Editing a nanobody against a bacterial peptidase domain

The target is a bacterial peptidase A2B Ty3 transposon peptidase domain-containing protein: MAVIEQKIRLEGSLGEREVTALFDSGASVSCIRPDVVEEIAEAARLRKPFRISTADEKTFTEVYERVALDFYISEYRFATEFYLVPGLAEEVTIGATTMQQWRFKLDFEREEVIIDPRVTRMRI

The starting nanobody, numbered sequentially like the target: EVQLVESGGGQVETGGSLRLSCQASGSISDIYFMAWFRQRPGKEREFVATINVKIGPTTYGSSVKGRFTISRDNAKSTVYLQMNSLKPEDTAVYYCYAYPIGRSSWGQGTQVTVSS

The predicted pose of the binder on its target:
């Protein structure tokens, strides 16, 4: 399991907050602890919960809410959906789907997330 | 609407123990998790412990793991934080939190002071 911790800035419709994010290539989806969201956005209630396997692989958690947020690494702006996971000890986990979308690479020797600036130019 | 009432705070010497309680009332059937957070002097509020009040699993912050235990009494709609081997660094206001609620639900906080 390969992880890197890095400070990021979250931004939503109600505000912004700096958090420590865990970049975890072993996690499929990105997750956020619900208390972190309260001052930055209103989460969307899911009509039916999702089940997400926990890191110990023996249990699952049900997720009743998700939220789309911007997040900044250095000066670069990204966006993803986060599932609200109340049992999460860390504030935020950035999972493999988000890392693939934005083509993040993890440099474990330097303990940093490598960003390709070309991906931050969105096209419609 | 949910109300959370904390109790059990106070002063204790290093190495001592305290038990905090948080009783939930109101629209409590939708609560899936209850948690304790704390705010130490001059610090941001930090996660302490959480429990899934429906099925029991717990998670702890690294600074308290092995010393603190969160537990529940669903008949009383109450969660507890048993704090053992207390250190001066545990001095903080301790807050109860409930999730998921249509709005944020925090208690008013209870002061814990650990003297040398």
């Amino acid at each position: 399991m390969a992880v890197i911790e890095q400070k990021i800035r979250l931004e939503g419709s109600l505000g912004e907050r700096e958090v420590t994010a865990l970049f975890d290539s072993g996690a499929s989806v990105s997750c956020i602890r619900p208390d972190v969201v309260e001052e930055i956005a209103e989460a969307a209630r899911l009509r039916k919960p999702f089940r997400i396997s926990t890191a110990d692989e023996k249990t699952f958690t049900e997720v009743y809410e998700r939220v789309a947020l911007d997040f900044y690494i250095s000066e670069y702006r990204f966006a993803t959906e986060f599932y609200l996971v109340p049992g999460l000890a860390e504030e935020v986990t950035i999972g493999a789907t988000t890392m693939q979308q934005w083509r993040f690479k993890l440099d474990f020797e330097r303990e940093e997330v490598i960003i390709d600036p070309r991906v931050t130019r969105m096209r419609i | 609407e949910v109300q959370l009432v904390e109790s059990g705070g106070g002063q204790v010497e290093t190495g001592g123990s305290l038990r905090l309680s948080c009783q939930a009332s109101g629209s409590i059937s939708d609560i899936y998790f209850m948690a304790w957070f704390r705010q130490r002097p001059g610090k941001e509020r930090e996660f302490v412990a959480t429990i899934n009040v429906k099925i029991g699993p717990t998670t702890y912050g690294s600074s308290v793991k092995g010393r603190f235990t969160i537990s529940r009494d669903n008949a009383k709609s109450t969660v507890y934080l048993q704090m053992n081997s207390l250190k001066p660094e545990d001095t903080a206001v301790y807050y109860c939190y409930a999730y998921p609620i249509g709005r944020s639900s925090w208690g008013q906080g209870t002061q814990v002071t650990v003297s040398s």

All structures and binding effects described here were computed, not measured in a laboratory.

The Y99V and P100T edits, made together in the binder's CDR3, left predicted affinity about the same. Y99 had rested against target P34, E65, L84 and P86 and hydrogen-bonded to E65, whereas valine reached only P86. P100 had grazed E65, and threonine made no lasting contact. Elsewhere, binder F33 and T50 met target G87, and binder Y97 hydrogen-bonded to the backbone of target D35, perhaps offsetting the losses. The starting design remained the current lead.

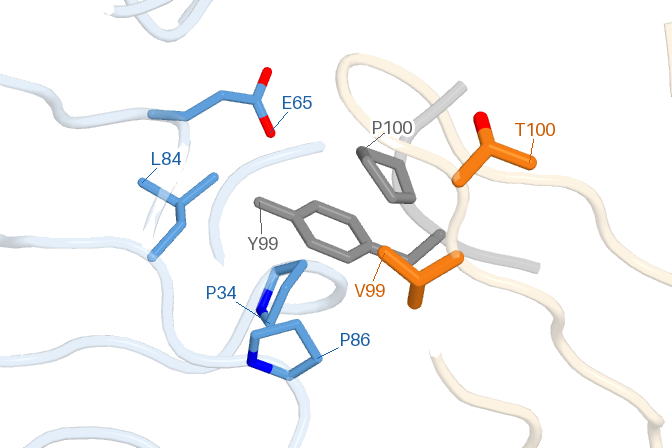
Y99V and P100T near target P34, E65, L84 and P86, with old side chains in gray, new ones in orange and target residues in blue. Throughout, dashed lines are the polar contacts of just the one model drawn; the text counts only contacts that most of the models share.

Y99P, in the binder's CDR3, greatly weakened predicted binding, and the variant could not be placed reliably on the target. Proline lacks tyrosine's reach and hydroxyl and also constrains the backbone, any of which could have mattered.

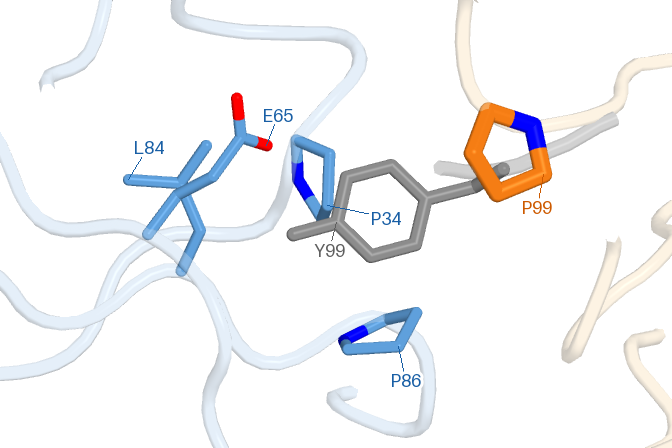
Y99P laid onto the earlier design's pose, near target P34, E65, L84 and P86.

The model suggested that Y99N left affinity far lower than in the current lead, with no dependable binding geometry. Asparagine can donate hydrogen bonds, but it was probably too short and polar to cover target P34, L84 and P86 while reaching E65.

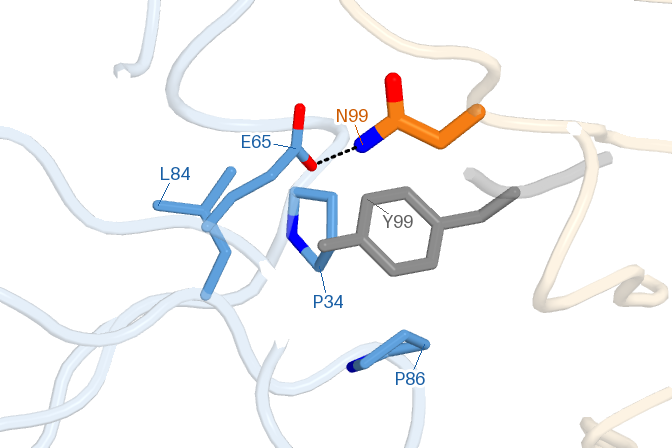
Y99N near target P34, E65, L84 and P86.

In the next variant, F33I in CDR1 made the binder much less sticky in the prediction. The phenylalanine had lain against target P86, a common pairing of an aromatic ring with proline. Isoleucine is shorter and branches near the backbone, so it may have fitted poorly, though the modelled complex was too uncertain to tell.

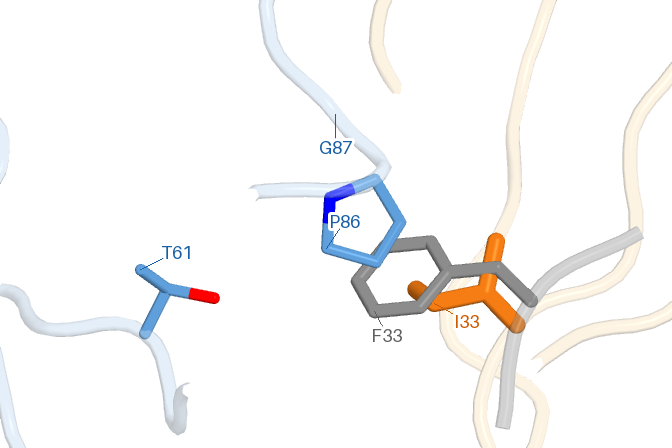
F33I near target T61, P86 and G87.

Next came Y32F in CDR1 with Y97R in CDR3, and predicted affinity worsened. Binder Y32 had touched target Y64, and binder Y97 had leaned on target D35. Arginine might seem a natural partner for that acidic residue, but no convincing complex emerged, and the effects of the two edits could not be separated.

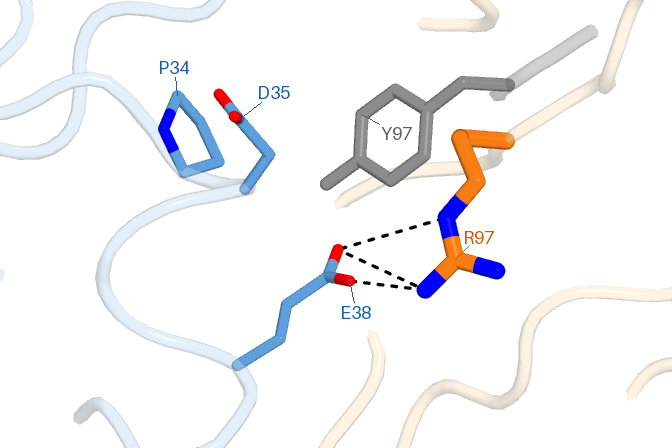
Y97R near target P34, D35 and E38.

The F33L and G102T edits sharply compromised predicted affinity and left the binding arrangement unresolved. Leucine removed the ring that had met target P86. Threonine added bulk at a CDR3 glycine that had only brushed target R45, possibly restricting the loop. Either edit could have been responsible.

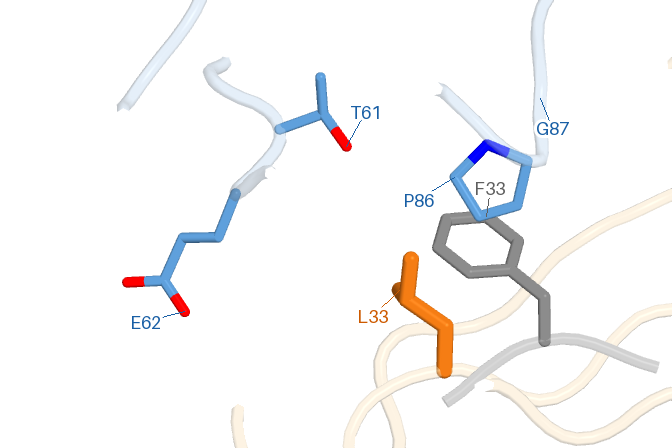
F33L near target T61, E62, P86 and G87.

Y97M, in the binder's CDR3, weakened computed binding by a wide margin, with no trustworthy placement on the target. Methionine kept some bulk but offered neither a flat ring to lay against target D35 nor a hydroxyl for this acidic patch.

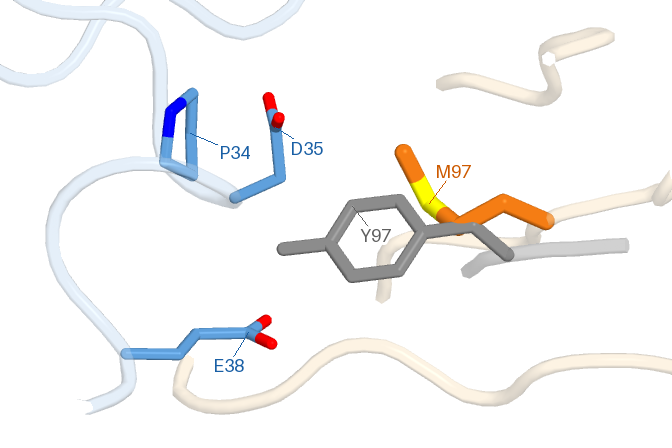
Y97M near target P34, D35 and E38.

According to the model, Y97G left affinity far below that of the current lead, and the complex was again ill defined. Removing the side chain presumably left a gap beside target D35 and may have loosened the base of CDR3.

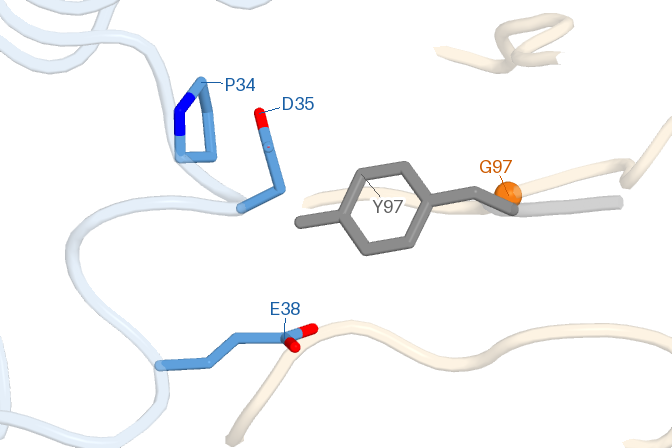
Y97G near target P34, D35 and E38.

With Y99W, the binder was predicted to be less sticky, although the drop was milder than with proline or asparagine. No reliable complex was found. Tryptophan preserved an aromatic surface, but its larger ring and differently placed donor may not have suited the space between target P34, E65 and P86.

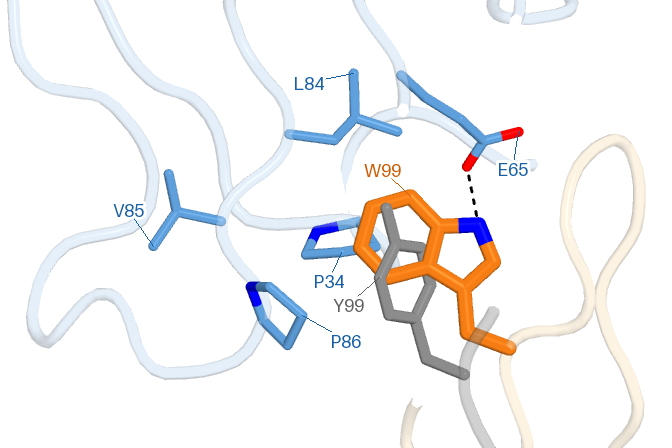
Y99W near target P34, E65, L84, V85 and P86.

The following variant carried Y99Q, and predicted affinity fell steeply, with the binder's position left in doubt. Glutamine reaches farther than asparagine and could in principle bond to target E65, but it offers little nonpolar surface to the neighboring prolines.

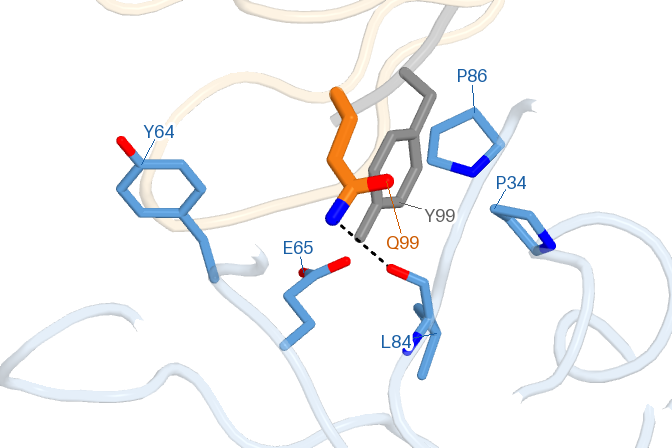
Y99Q near target P34, Y64, E65, L84 and P86.

The Y97D edit severely compromised predicted affinity and yielded no credible complex. Besides removing the ring from target D35, it would have put a negative charge near both D35 and E38, where repulsion was likely.

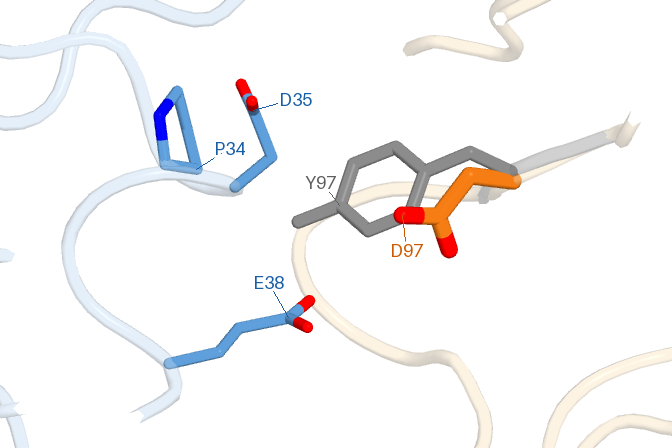
Y97D laid onto the earlier design's pose, near target P34, D35 and E38.

Y32F in CDR1, paired with T59M in the binder's CDR2, weakened predicted binding. Phenylalanine still met target Y64, and methionine settled against target G87, which threonine had hardly reached. These contacts did not explain the decline, although both edits removed a hydroxyl. Since Y32F allowed a defined complex here, Y97R was the likelier cause of the uncertain placement when those two were combined.

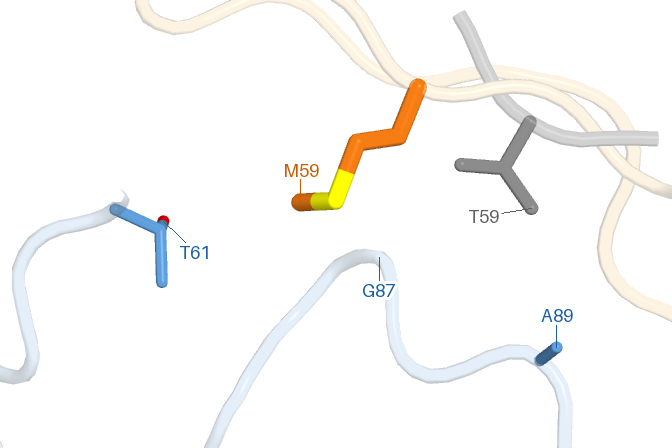
Binder T59M near target T61, G87 and A89.

The model suggested that Y99I left affinity much lower, with no settled binding mode. Isoleucine is nonpolar but could not supply the hydrogen bond to target E65. The similar valine had been tolerated alongside P100T, so that bond was not always essential, and either the partner edit or valine's smaller size may have made the difference.

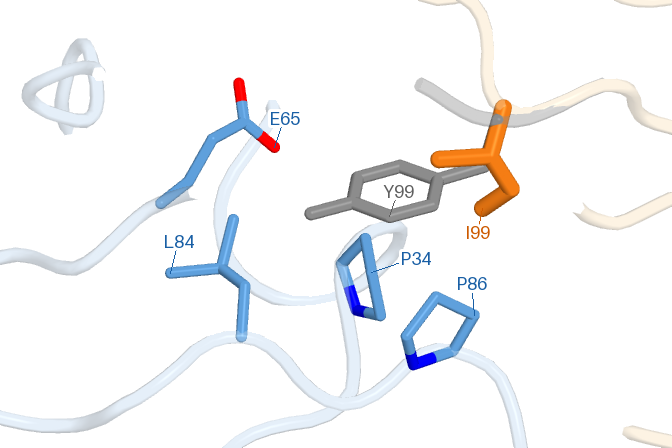
Y99I near target P34, E65, L84 and P86.

Together, F33M in CDR1 and N52L in CDR2 made the binder stickier in the prediction. Methionine kept the contact with target P86, and leucine joined it there, where asparagine had made no steady contact. Binder T50 also met target G87, binder I101 met target R45, and binder Y97 hydrogen-bonded to the backbone of target D35, while binder Y99 lost touch with target L84. A fuller nonpolar cover over P86 plausibly helped, though neither edit was tested alone. This variant became the current lead.

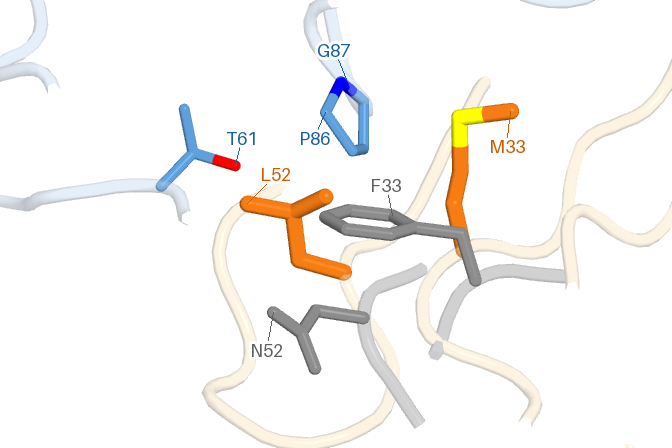
F33M and N52L near target T61, P86 and G87.

Then came P100M in CDR3, and predicted affinity improved. Neither proline nor methionine held a steady contact with the target, but binder Y97 gained a hydrogen bond to target E38. The benefit was probably indirect, perhaps because releasing proline's backbone constraint let the loop sit better. The edit was carried into the current lead.

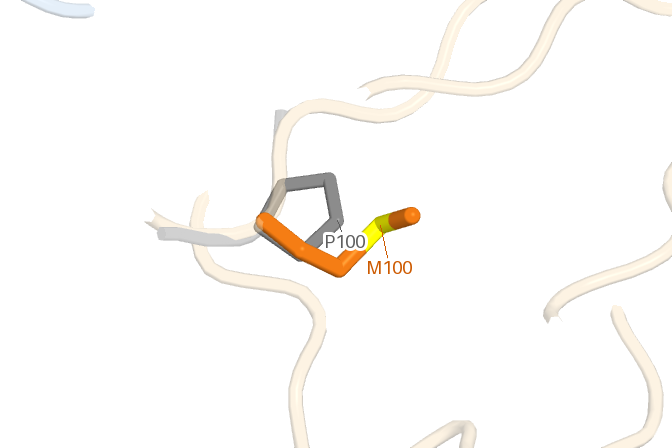
P100M, with no target residue close enough to be drawn.

The Y32I edit in CDR1 boosted predicted affinity. In the current lead, the tyrosine had touched target Y64 and P86 and hydrogen-bonded to the backbone of target E62. Isoleucine gave up that bond but kept the packing, and neighboring binder M33 now reached target P34. The smaller side chain may have let CDR1 nestle closer. This edit joined F33M, N52L and P100M in the current lead.

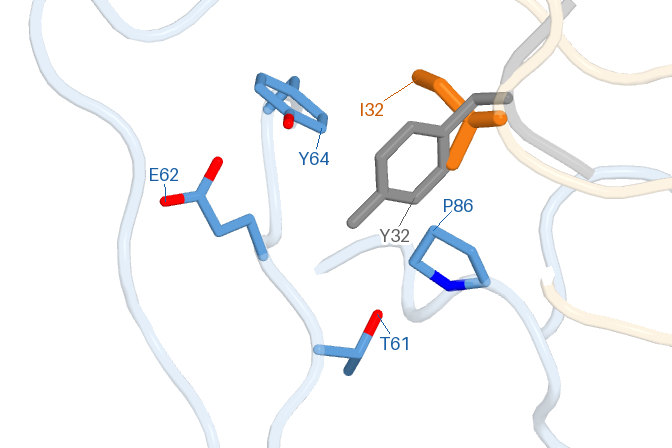
Y32I near target T61, E62, Y64 and P86.

I101K, in the binder's CDR3, greatly weakened predicted binding. Isoleucine had packed against target R45, Y64 and E65. Lysine kept only the packing with Y64, and its backbone hydrogen-bonded to R45. Binder M33 also lost target P34, and the hydrogen bonds from binder T59 to the target G87 backbone and from binder Y97 to target E38 disappeared. A positive charge near R45 may have unsettled the interface, despite the acidic E65 nearby. The edit was dropped.

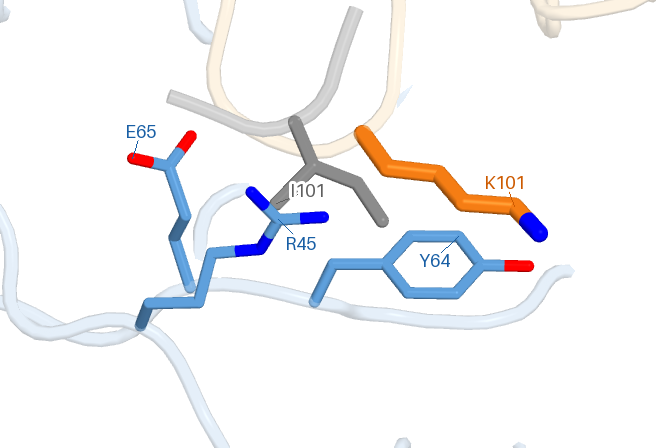
I101K near target R45, Y64 and E65.

The model suggested that Y97P left affinity far lower than in the current lead, with no reliable fit to the target. Proline could reproduce neither tyrosine's packing on target D35 nor its hydrogen bond to E38, and it may have distorted the strand leading into CDR3.

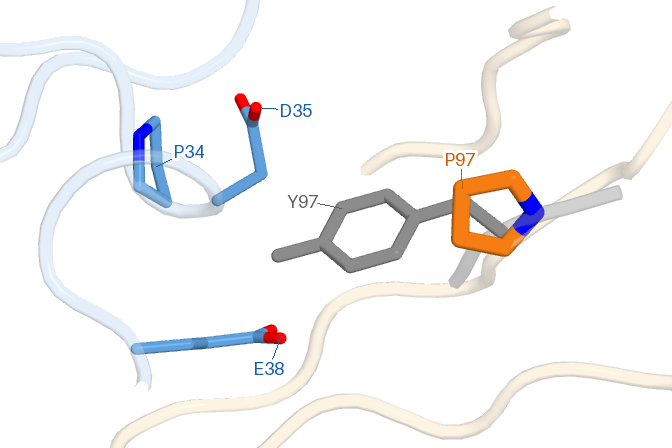
Y97P laid onto the earlier design's pose, near target P34, D35 and E38.

The best design overall carried Y32I, F33M, N52L and P100M. It was predicted to bind far better than the start, with a confidently modelled interface.

Its sequence was: EVQLVESGGGQVETGGSLRLSCQASGSISDIIMMAWFRQRPGKEREFVATILVKIGPTTYGSSVKGRFTISRDNAKSTVYLQMNSLKPEDTAVYYCYAYMIGRSSWGQGTQVTVSS

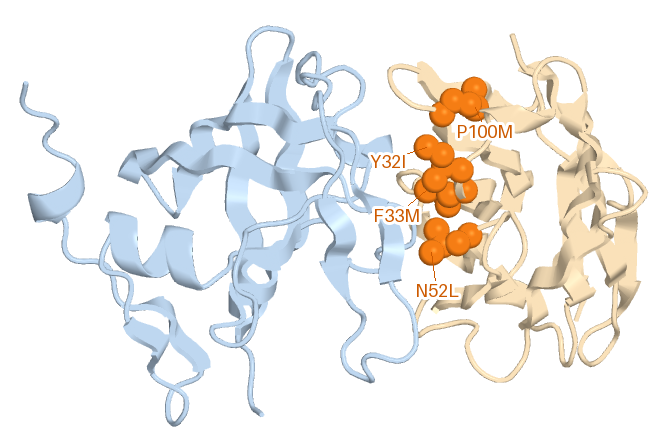
The whole final complex, with the target in pale blue, the binder in pale orange and side chains that differ from the start as orange spheres.

For this target, the predictions favored two CDR3 tyrosines as anchors. Binder Y97 lay against target D35 and hydrogen-bonded to E38, and every variant replacing it fared worse. Binder Y99 covered target P34 and P86 while hydrogen-bonding to E65, and no replacement improved on it. Both sites appeared to suit a ring with a polar tip.

Around target Y64, P86 and G87, the predictions favored nonpolar side chains of a particular shape: isoleucine at binder position 32, and methionine at 33 together with leucine at 52. Binder I101 supplied further nonpolar packing against target R45, Y64 and E65, while methionine was preferred to proline at 100 without steadily touching the target. Unchanged residues completed the modelled interface, including binder F37 and F47 against target R33, binder S104 and W106 hydrogen-bonding to target E38, and binder T59 hydrogen-bonding to the target G87 backbone.

The predictions argued against replacing either anchoring tyrosine on its own, putting isoleucine at binder position 33 or putting lysine at 101. They also discouraged judging an edit by charge pairing or hydrogen bonds alone, since the variants offering a positive charge near acidic target residues fared worse, while Y32I gave up a hydrogen bond and fared better.